# Substitutions in a minibinder designed against YusV

Target, the probable siderophore transport system ATP-binding protein YusV: MFDLVARGRYPHQRLFSRWREEDQQAVEDAMRATGVAELAEQAVDTLSGGQRQRVWIAMVLAQQTPLLLLDEPTTWLDITHQIELLELMRQLNRERGHTLVVVLHDLNHACRYATHLIAMRGGKVIAEGAPKDIVTPQLIEEVYDLKCMIIDDPVSHTPLVVPLGKP

Starting binder: GPSSAARAPPIENFTGVIAVLPNIDISAEEVVEALRRWRDFTNELEDELERRGREAALEILRDMRAVASPSDLENSEEIKRALLQ

Computed backbone of the complex, before any changes:
């Protein structure tokens, strides 16, 4: 596992392929940030789907890039691992200063965890802004063809989309 | 197996939401373009790996494609070489 995360240092090693003290530090920091440091000596194929996802995030973090792109990262996870990943994303942003761009299938996860949303239909941006400013029944119907009501999420105080269950 | 999994639609057909947790200044256009380049790259590479019957590399790509950085886009040729060899 450590060796896989270390591959994130490749962009920094291109001309003088030498492992440096700062490369070791960057990998160790990435593994700590994603909660996989205790798995350092394990083979990647022994890891659960949720653990493997965090290892891939660690590899990207080891690049020390300010921006991460996560493209439907929750699709194959059960709900517990989905929430753990979303909480990790929030920690990376708030505590470590990363910018994350995340395509999320679950609209209510997007409303709870995003600072800013970009709503799209057919490749075109329909609206953008904070969830509380843009998430309305009209927007959801325009984007998804879905009739809904919007209530206050009692945990995060963000919009919570409740589908009406009919076309 | 994984070779039969459905492709993500290209961004030009995408319907849904993109969540942004910002720390740097980035515009919606920059976000959409970065995602377009990444999906286009990973979809094309997945097609090539399937065509060549590279099952192990295809499984690796499917794990990798969910998470990227802008430097992964810049290093796409190196990623391609590693998975196609």
């Amino acid at each position: 596992m450590f060796d896989l995360v270390a591959r994130g240092r490749y962009p920094h090693q291109r001309l003088f392929s030498r492992w440096r003290e700062e490369d070791q530090q960057a990998v160790e920091d990435a593994m700590r940030a994603t909660g996989v440091a205790e798995l350092a000596e394990q083979a990647v194929d022994t890891l659960s789907g949720g653990q493997r996802q965090r290892v891939w995030i660690a590899m990207v973090l080891a690049q020390q890039t300010p921006l991460l792109l996560l493209d439907e990262p929750t699709t194959w996870l059960d709900i517990t691992h989905q929430i753990e990943l979303l909480e990790l994303m929030r920690q990376l942003n708030r505590e470590r200063g990363h910018t994350l761009v995340v395509v999320l299938h679950d609209l209510n996860h997007a409303c709870r965890y995003a600072t800013h949303l970009i709503a799209m239909r057919g490749g075109k941006v329909i609206a953008e802004g904070a969830p509380k400013d843009i998430v309305t029944p009209q927007l959801i119907e325009e984007v998804y063809d879905l009739k809904c009501m919007i209530i206050d999420d009692p945990v995060s105080h963000t919009p919570l989309v409740v589908p009406l269950g009919k076309p | 197996g994984p070779s039969s999994a459905a492709r993500a639609p290209p961004i030009e057909n995408f319907t849904g939401v993109i969540a942004v947790l910002p720390n740097i200044d980035i515009s919606a256009e920059e976000v959409v373009e970065a995602l377009r380049r990444w999906r286009d790259f990973t979809n094309e590479l997945e097609d090539e790996l399937e065509r060549r019957g590279r099952e192990a590399a295809l499984e690796i790509l499917r794990d990798m494609r969910a998470v990227a950085s802008p430097s992964d886009l810049e290093n796409s040729e190196e990623i391609k070489r590693a998975l196609l060899q």

At the site, the binder's strand paired with the target's strands around Val102 and Ile118, and its first helix lay across the sheet. Its second helix and the following loop met the target helix bearing Trp56 and Gln63. All structures and binding outcomes were computed, and none was measured experimentally.

Every step modified the current lead, initially the starting binder.

## 1. p.Asp72Gln, p.Ala82Leu

This variant was predicted to bind on par with the current lead and was not kept. In the third helix, Gln72 replaced a hydrogen bond to target Gln63 with simple packing, suggesting that the bond was dispensable. Position 82 made no lasting contact either way.

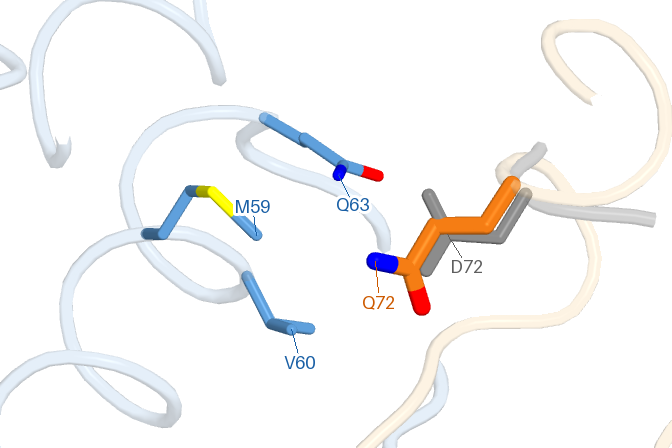
p.Asp72Gln near target Val60 and Gln63, with the old side chain gray, the new one orange and target residues blue. Only one of the repeated predictions is pictured each time, with dashes for its possible hydrogen bonds; the text counts only contacts that most of the models share.

## 2. p.Ala19Asn, p.Val31Trp, p.Pro70Val

These substitutions sharply weakened predicted affinity. On the strand, Asn19 reached beyond alanine's contacts to target Leu104, Ala110 and Leu117, nonpolar surroundings that may suit an amide poorly. Trp31 extended to target Leu67 and Thr99, while Val70 retained proline's contact with that leucine. Despite the added contacts, the variant was dropped.

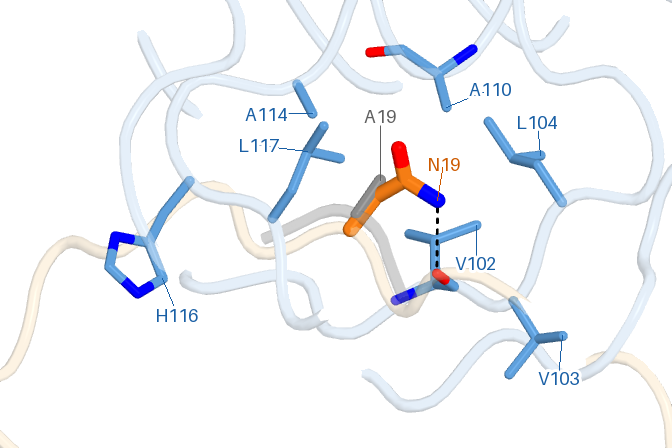
p.Ala19Asn among target Val102, Leu104, Ala114 and Leu117.

## 3. p.Leu21Gln, p.Met64Ile, p.Ser69Leu

After these substitutions, the binder showed a loss in computed affinity. Gln21 kept its backbone bonds but gave up leucine's packing against target Met89 and Leu100. Leu69 could not reproduce serine's hydrogen bond to target Gln63, while Ile64 still touched target Trp56. Either lost interaction could have contributed.

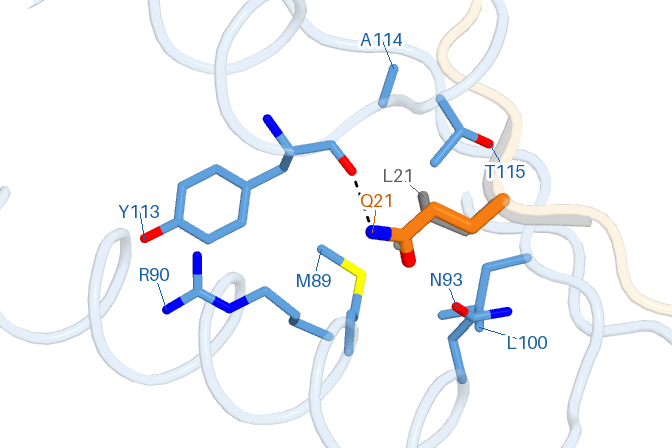
p.Leu21Gln near target Met89, Asn93 and Leu100.

## 4. p.Met64Leu, p.Ala66Ser, p.Ala68Gly

The variant was expected to match the current lead, which stayed in place. In the loop, Ser66 added a hydrogen bond to target Gln53, and Gly68 preserved backbone pairing with target Leu69. Leu64, however, only grazed target Trp56, where methionine had packed. A gain and a loss may have cancelled.

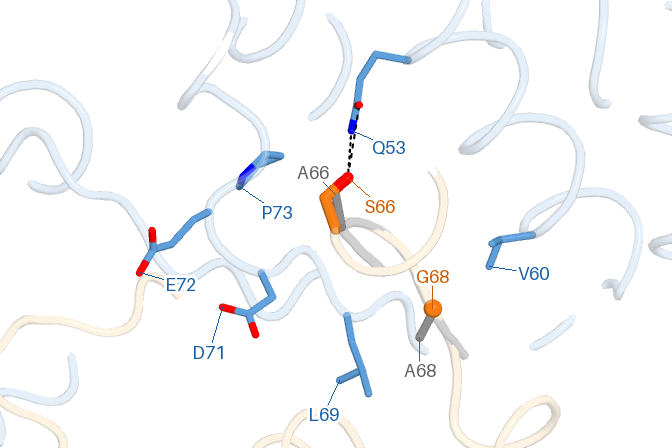
p.Ala66Ser and p.Ala68Gly near target Gln53, Leu69 and Asp71.

## 5. p.Thr15Val, p.Val17Ala, p.Ala19Asp

These strand substitutions lowered predicted affinity and shifted the pose. Ala17 took over the backbone bond to target Val102, Asp19 paired with target Leu100, and Val15 moved against target Leu107. The binder's backbone bonds to target Met120, Gly122 and Gly123 disappeared. The strand may have slipped to keep aspartate's charge out of a nonpolar pocket.

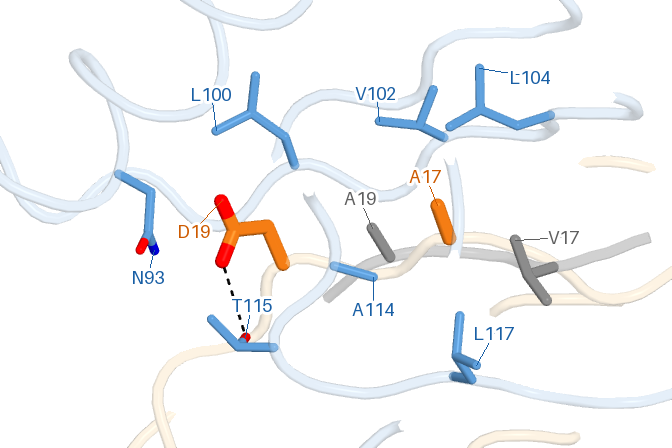
p.Val17Ala and p.Ala19Asp near target Leu100, Val102 and Thr115, with the old binder superposed on the new pose.

## 6. p.Glu12Gly, p.Ala68Ile

After this pair, modelled affinity remained at parity, and neither was retained. Ile68 added packing against target Leu69, but binder Ala34 lost its contact with that residue, possibly an even trade. Loop position 12 stayed peripheral.

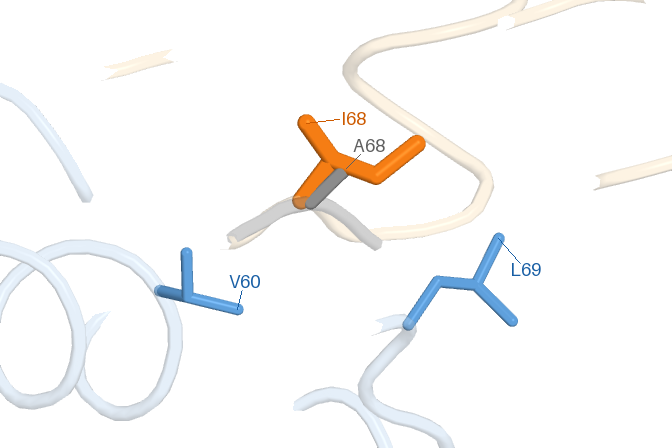
p.Ala68Ile beside target Val60 and Leu69.

## 7. p.Thr15Tyr, p.Leu21Phe, p.Ala68Ile

This variant was predicted to bind about as well as the current lead and did not replace it. Phe21 kept nonpolar contact with target Leu100 and reached target Val102 and Tyr113, suggesting room for a ring. Tyr15 lost threonine's hydrogen bond to target Gly122, and Ile68 again packed against target Leu69.

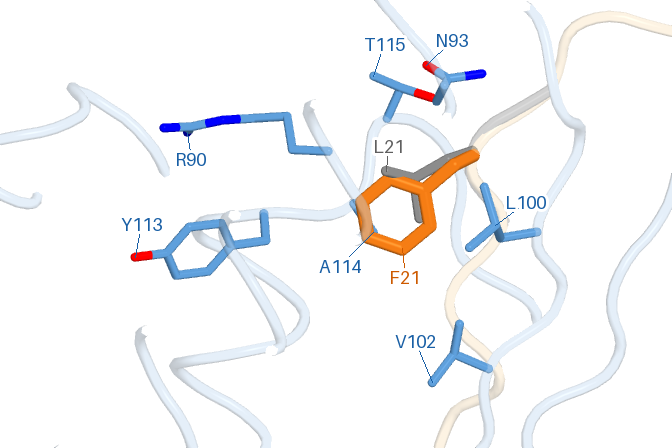
p.Leu21Phe among target Arg90, Leu100, Val102 and Tyr113.

## 8. p.Asn23Ala, p.Ala66Ser

The pair improved predicted affinity, and the variant became the current lead. Ser66 again hydrogen-bonded to target Gln53, this time with binder Met64 intact, and binder Val67 gained contact with target Trp56. Ala23 lost asparagine's bond to target Gly97 but kept its backbone bond to target Thr99. The serine's hydroxyl was a plausible contributor, although neither substitution was tested alone.

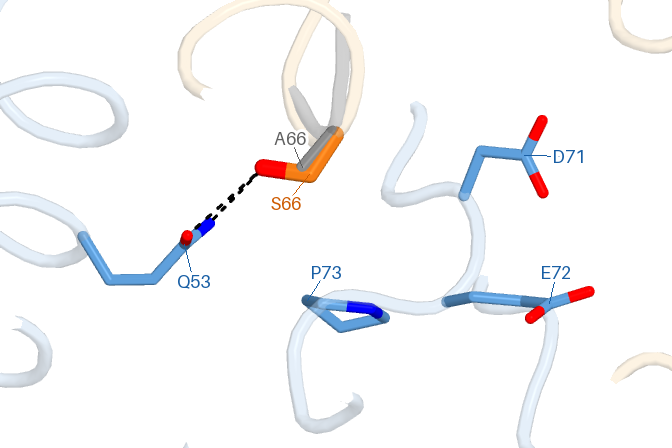
p.Ala66Ser near target Gln53 and Asp71.

## 9. p.Val17Ser, p.Ser69Asn, p.Asp72Lys

After these substitutions, computed affinity fell below that of the current lead. Ser17 bonded to target Tyr144 but surrendered valine's packing against target Leu107 and Ala119, perhaps a poor exchange on a hydrophobic surface. Asn69 and Lys72 both lost the hydrogen bonds to target Gln63.

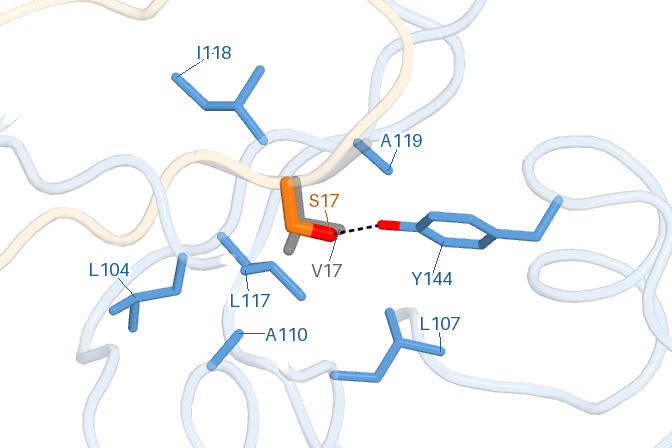
p.Val17Ser near target Leu107, Ala119 and Tyr144.

## 10. p.Ile18Arg, p.Ala23Gln, p.Ala28His

This variant was expected to bind far more weakly than the current lead. Arg18, in mid-strand, lost isoleucine's backbone pairing with target Ile118 and packing against target Met120, and binder Val20 and Pro22 also lost backbone bonds. Gln23 no longer packed against target Gly97, while His28 gained a bond to target Glu128. A long, charged side chain probably unsettled the paired strand.

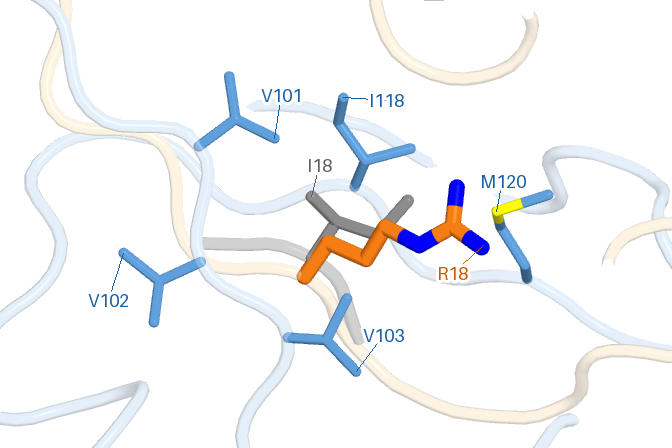
p.Ile18Arg near target Val101, Val103, Ile118 and Met120.

## 11. p.Ala8Pro, p.Phe14Gln

These loop substitutions left predicted affinity essentially unchanged and were set aside. Gln14 lost the ring's contact with target Val103 but still touched target Met120 and bonded through its backbone to target Gly122 and Gly123. Pro8 gained contact with target Asp71.

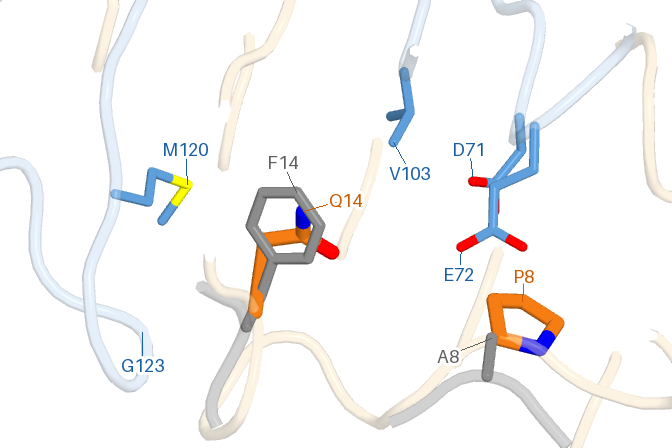
p.Phe14Gln and p.Ala8Pro near target Asp71, Val103 and Met120.

## 12. p.Arg39His, p.Met64Leu, p.Val67Ala

After these substitutions, the binder suffered a large loss in modelled affinity. His39 retained a hydrogen bond to target Asp71 but lacked arginine's salt bridges to target Asp71 and Glu72. Ala67 no longer reached target Ile57 or Val60, and Leu64 left target Trp56. Because Leu64 had been tolerated in step 4, the other substitutions were the likelier causes.

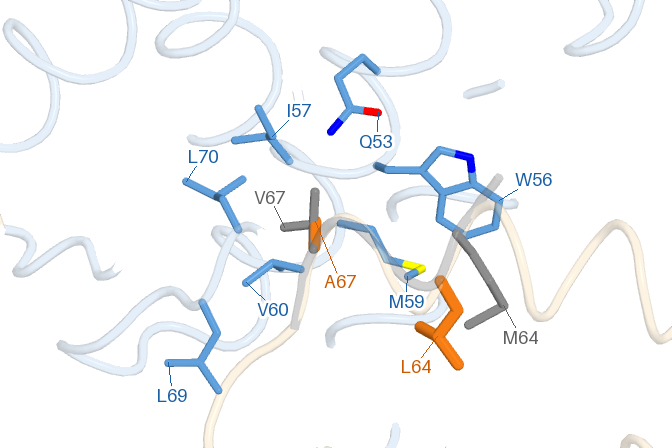
p.Val67Ala and p.Met64Leu near target Trp56, Ile57 and Val60.

## 13. p.Glu12Leu, p.Ile24Val, p.Val31Ile

The variant was predicted to bind comparably to the current lead and was not adopted. Val24 preserved the contacts with target Thr99, Ile31 those with target Val101 and Ile118, and Leu12 remained marginal. Swaps between similar branched side chains apparently altered little.

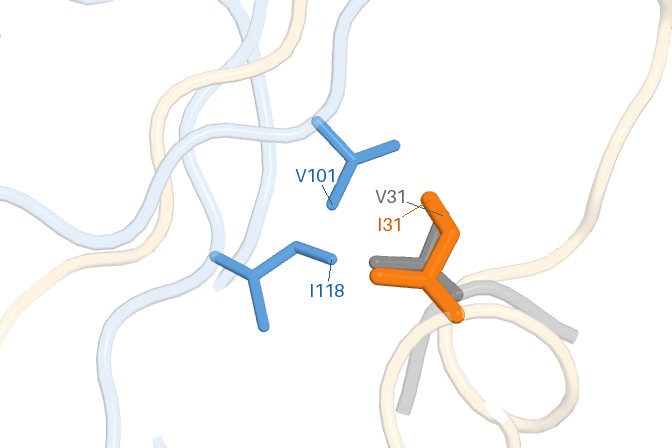
p.Val31Ile against target Val101 and Ile118.

## 14. p.Asn13His, p.Ala19Met, p.Asp72Thr

These substitutions left expected affinity about where it was, so the current lead stood. Met19 added packing against target Val102, Leu104 and Tyr113, indicating that the pocket could accept a flexible nonpolar chain. Thr72 kept the hydrogen bond to target Gln63, and His13, like asparagine, hardly reached the target.

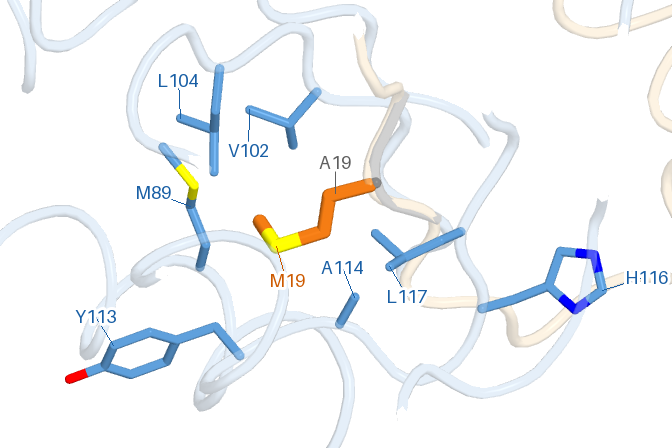
p.Ala19Met among target Val102, Leu104, Tyr113 and Ala114.

## 15. p.Ala19Leu, p.Leu35Met, p.Asp72Ala

After these substitutions, predicted affinity declined. Leu19 packed much as methionine had, though its branching may have fitted less easily. In the first helix, Met35 exchanged contact with target Val101 for target Asp71, and Ala72 lost touch with the target. The contacts did not single out a cause.

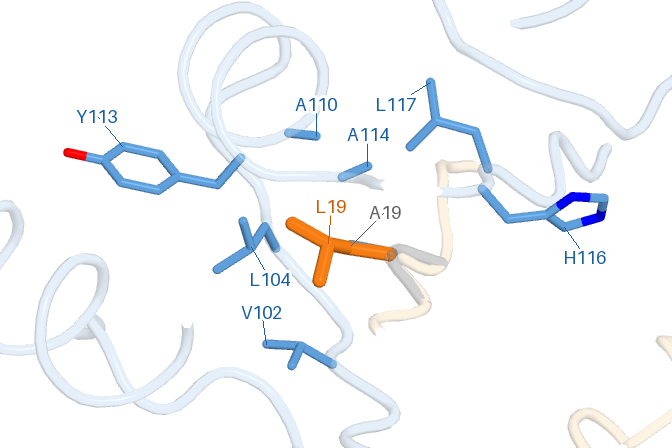
p.Ala19Leu among target Val102, Ala110, Tyr113 and Ala114.

## 16. p.Ala8Pro, p.Ile24Glu, p.Ser71His

This variant was predicted to bind more strongly and became the current lead. Glu24 kept the backbone bond to target Thr99 but lost isoleucine's packing. His71 traded a hydrogen bond to target Gln63 for contact with target Pro11, and Pro8 only brushed target Asp71 and Glu72. These contacts did not readily explain the gain.

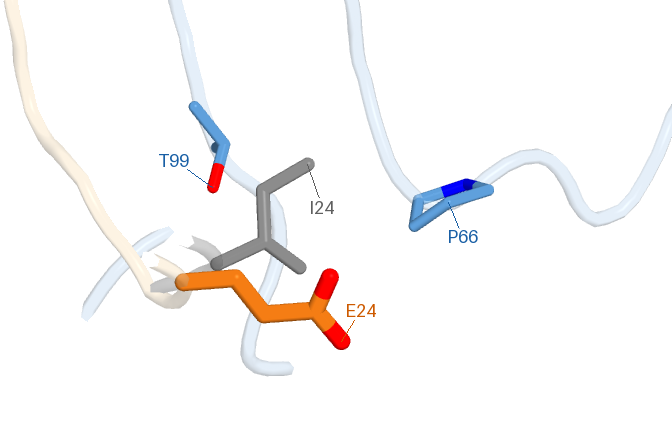
p.Ile24Glu near target Pro66 and Thr99.

## Final design and requirements of the site

The best design overall came from step 16. It carried p.Ala8Pro, p.Asn23Ala, p.Ile24Glu, p.Ala66Ser and p.Ser71His, and its interface was confidently modelled.

Final binder: GPSSAARPPPIENFTGVIAVLPAEDISAEEVVEALRRWRDFTNELEDELERRGREAALEILRDMRSVASPHDLENSEEIKRALLQ

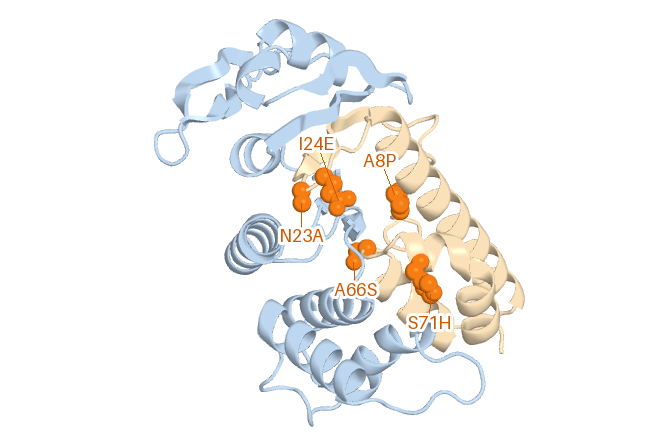
The final complex, with the target pale blue, the binder pale orange and side chains differing from the start as orange spheres.

The predictions favored intact backbone pairing along binder positions 14 to 21, with nonpolar side chains on the strand: Val17, Ile18, alanine or methionine at 19, and leucine or phenylalanine at 21. They also favored designs keeping valine or isoleucine at binder position 31 and Leu35 over the target's sheet, Arg39 against target Asp71 and Glu72, and Val67 against the target's Trp56 helix. Binder Ser66 and Ser69 supplied small hydrogen-bonding groups for target Gln53 and Gln63.

Because substitutions always came in groups, these assignments remained inferences. The predictions argued against polar or charged replacements at binder positions 17, 18, 19 and 21, against enlarging Ser69, and against giving up the Arg39 salt bridges together with the Val67 packing.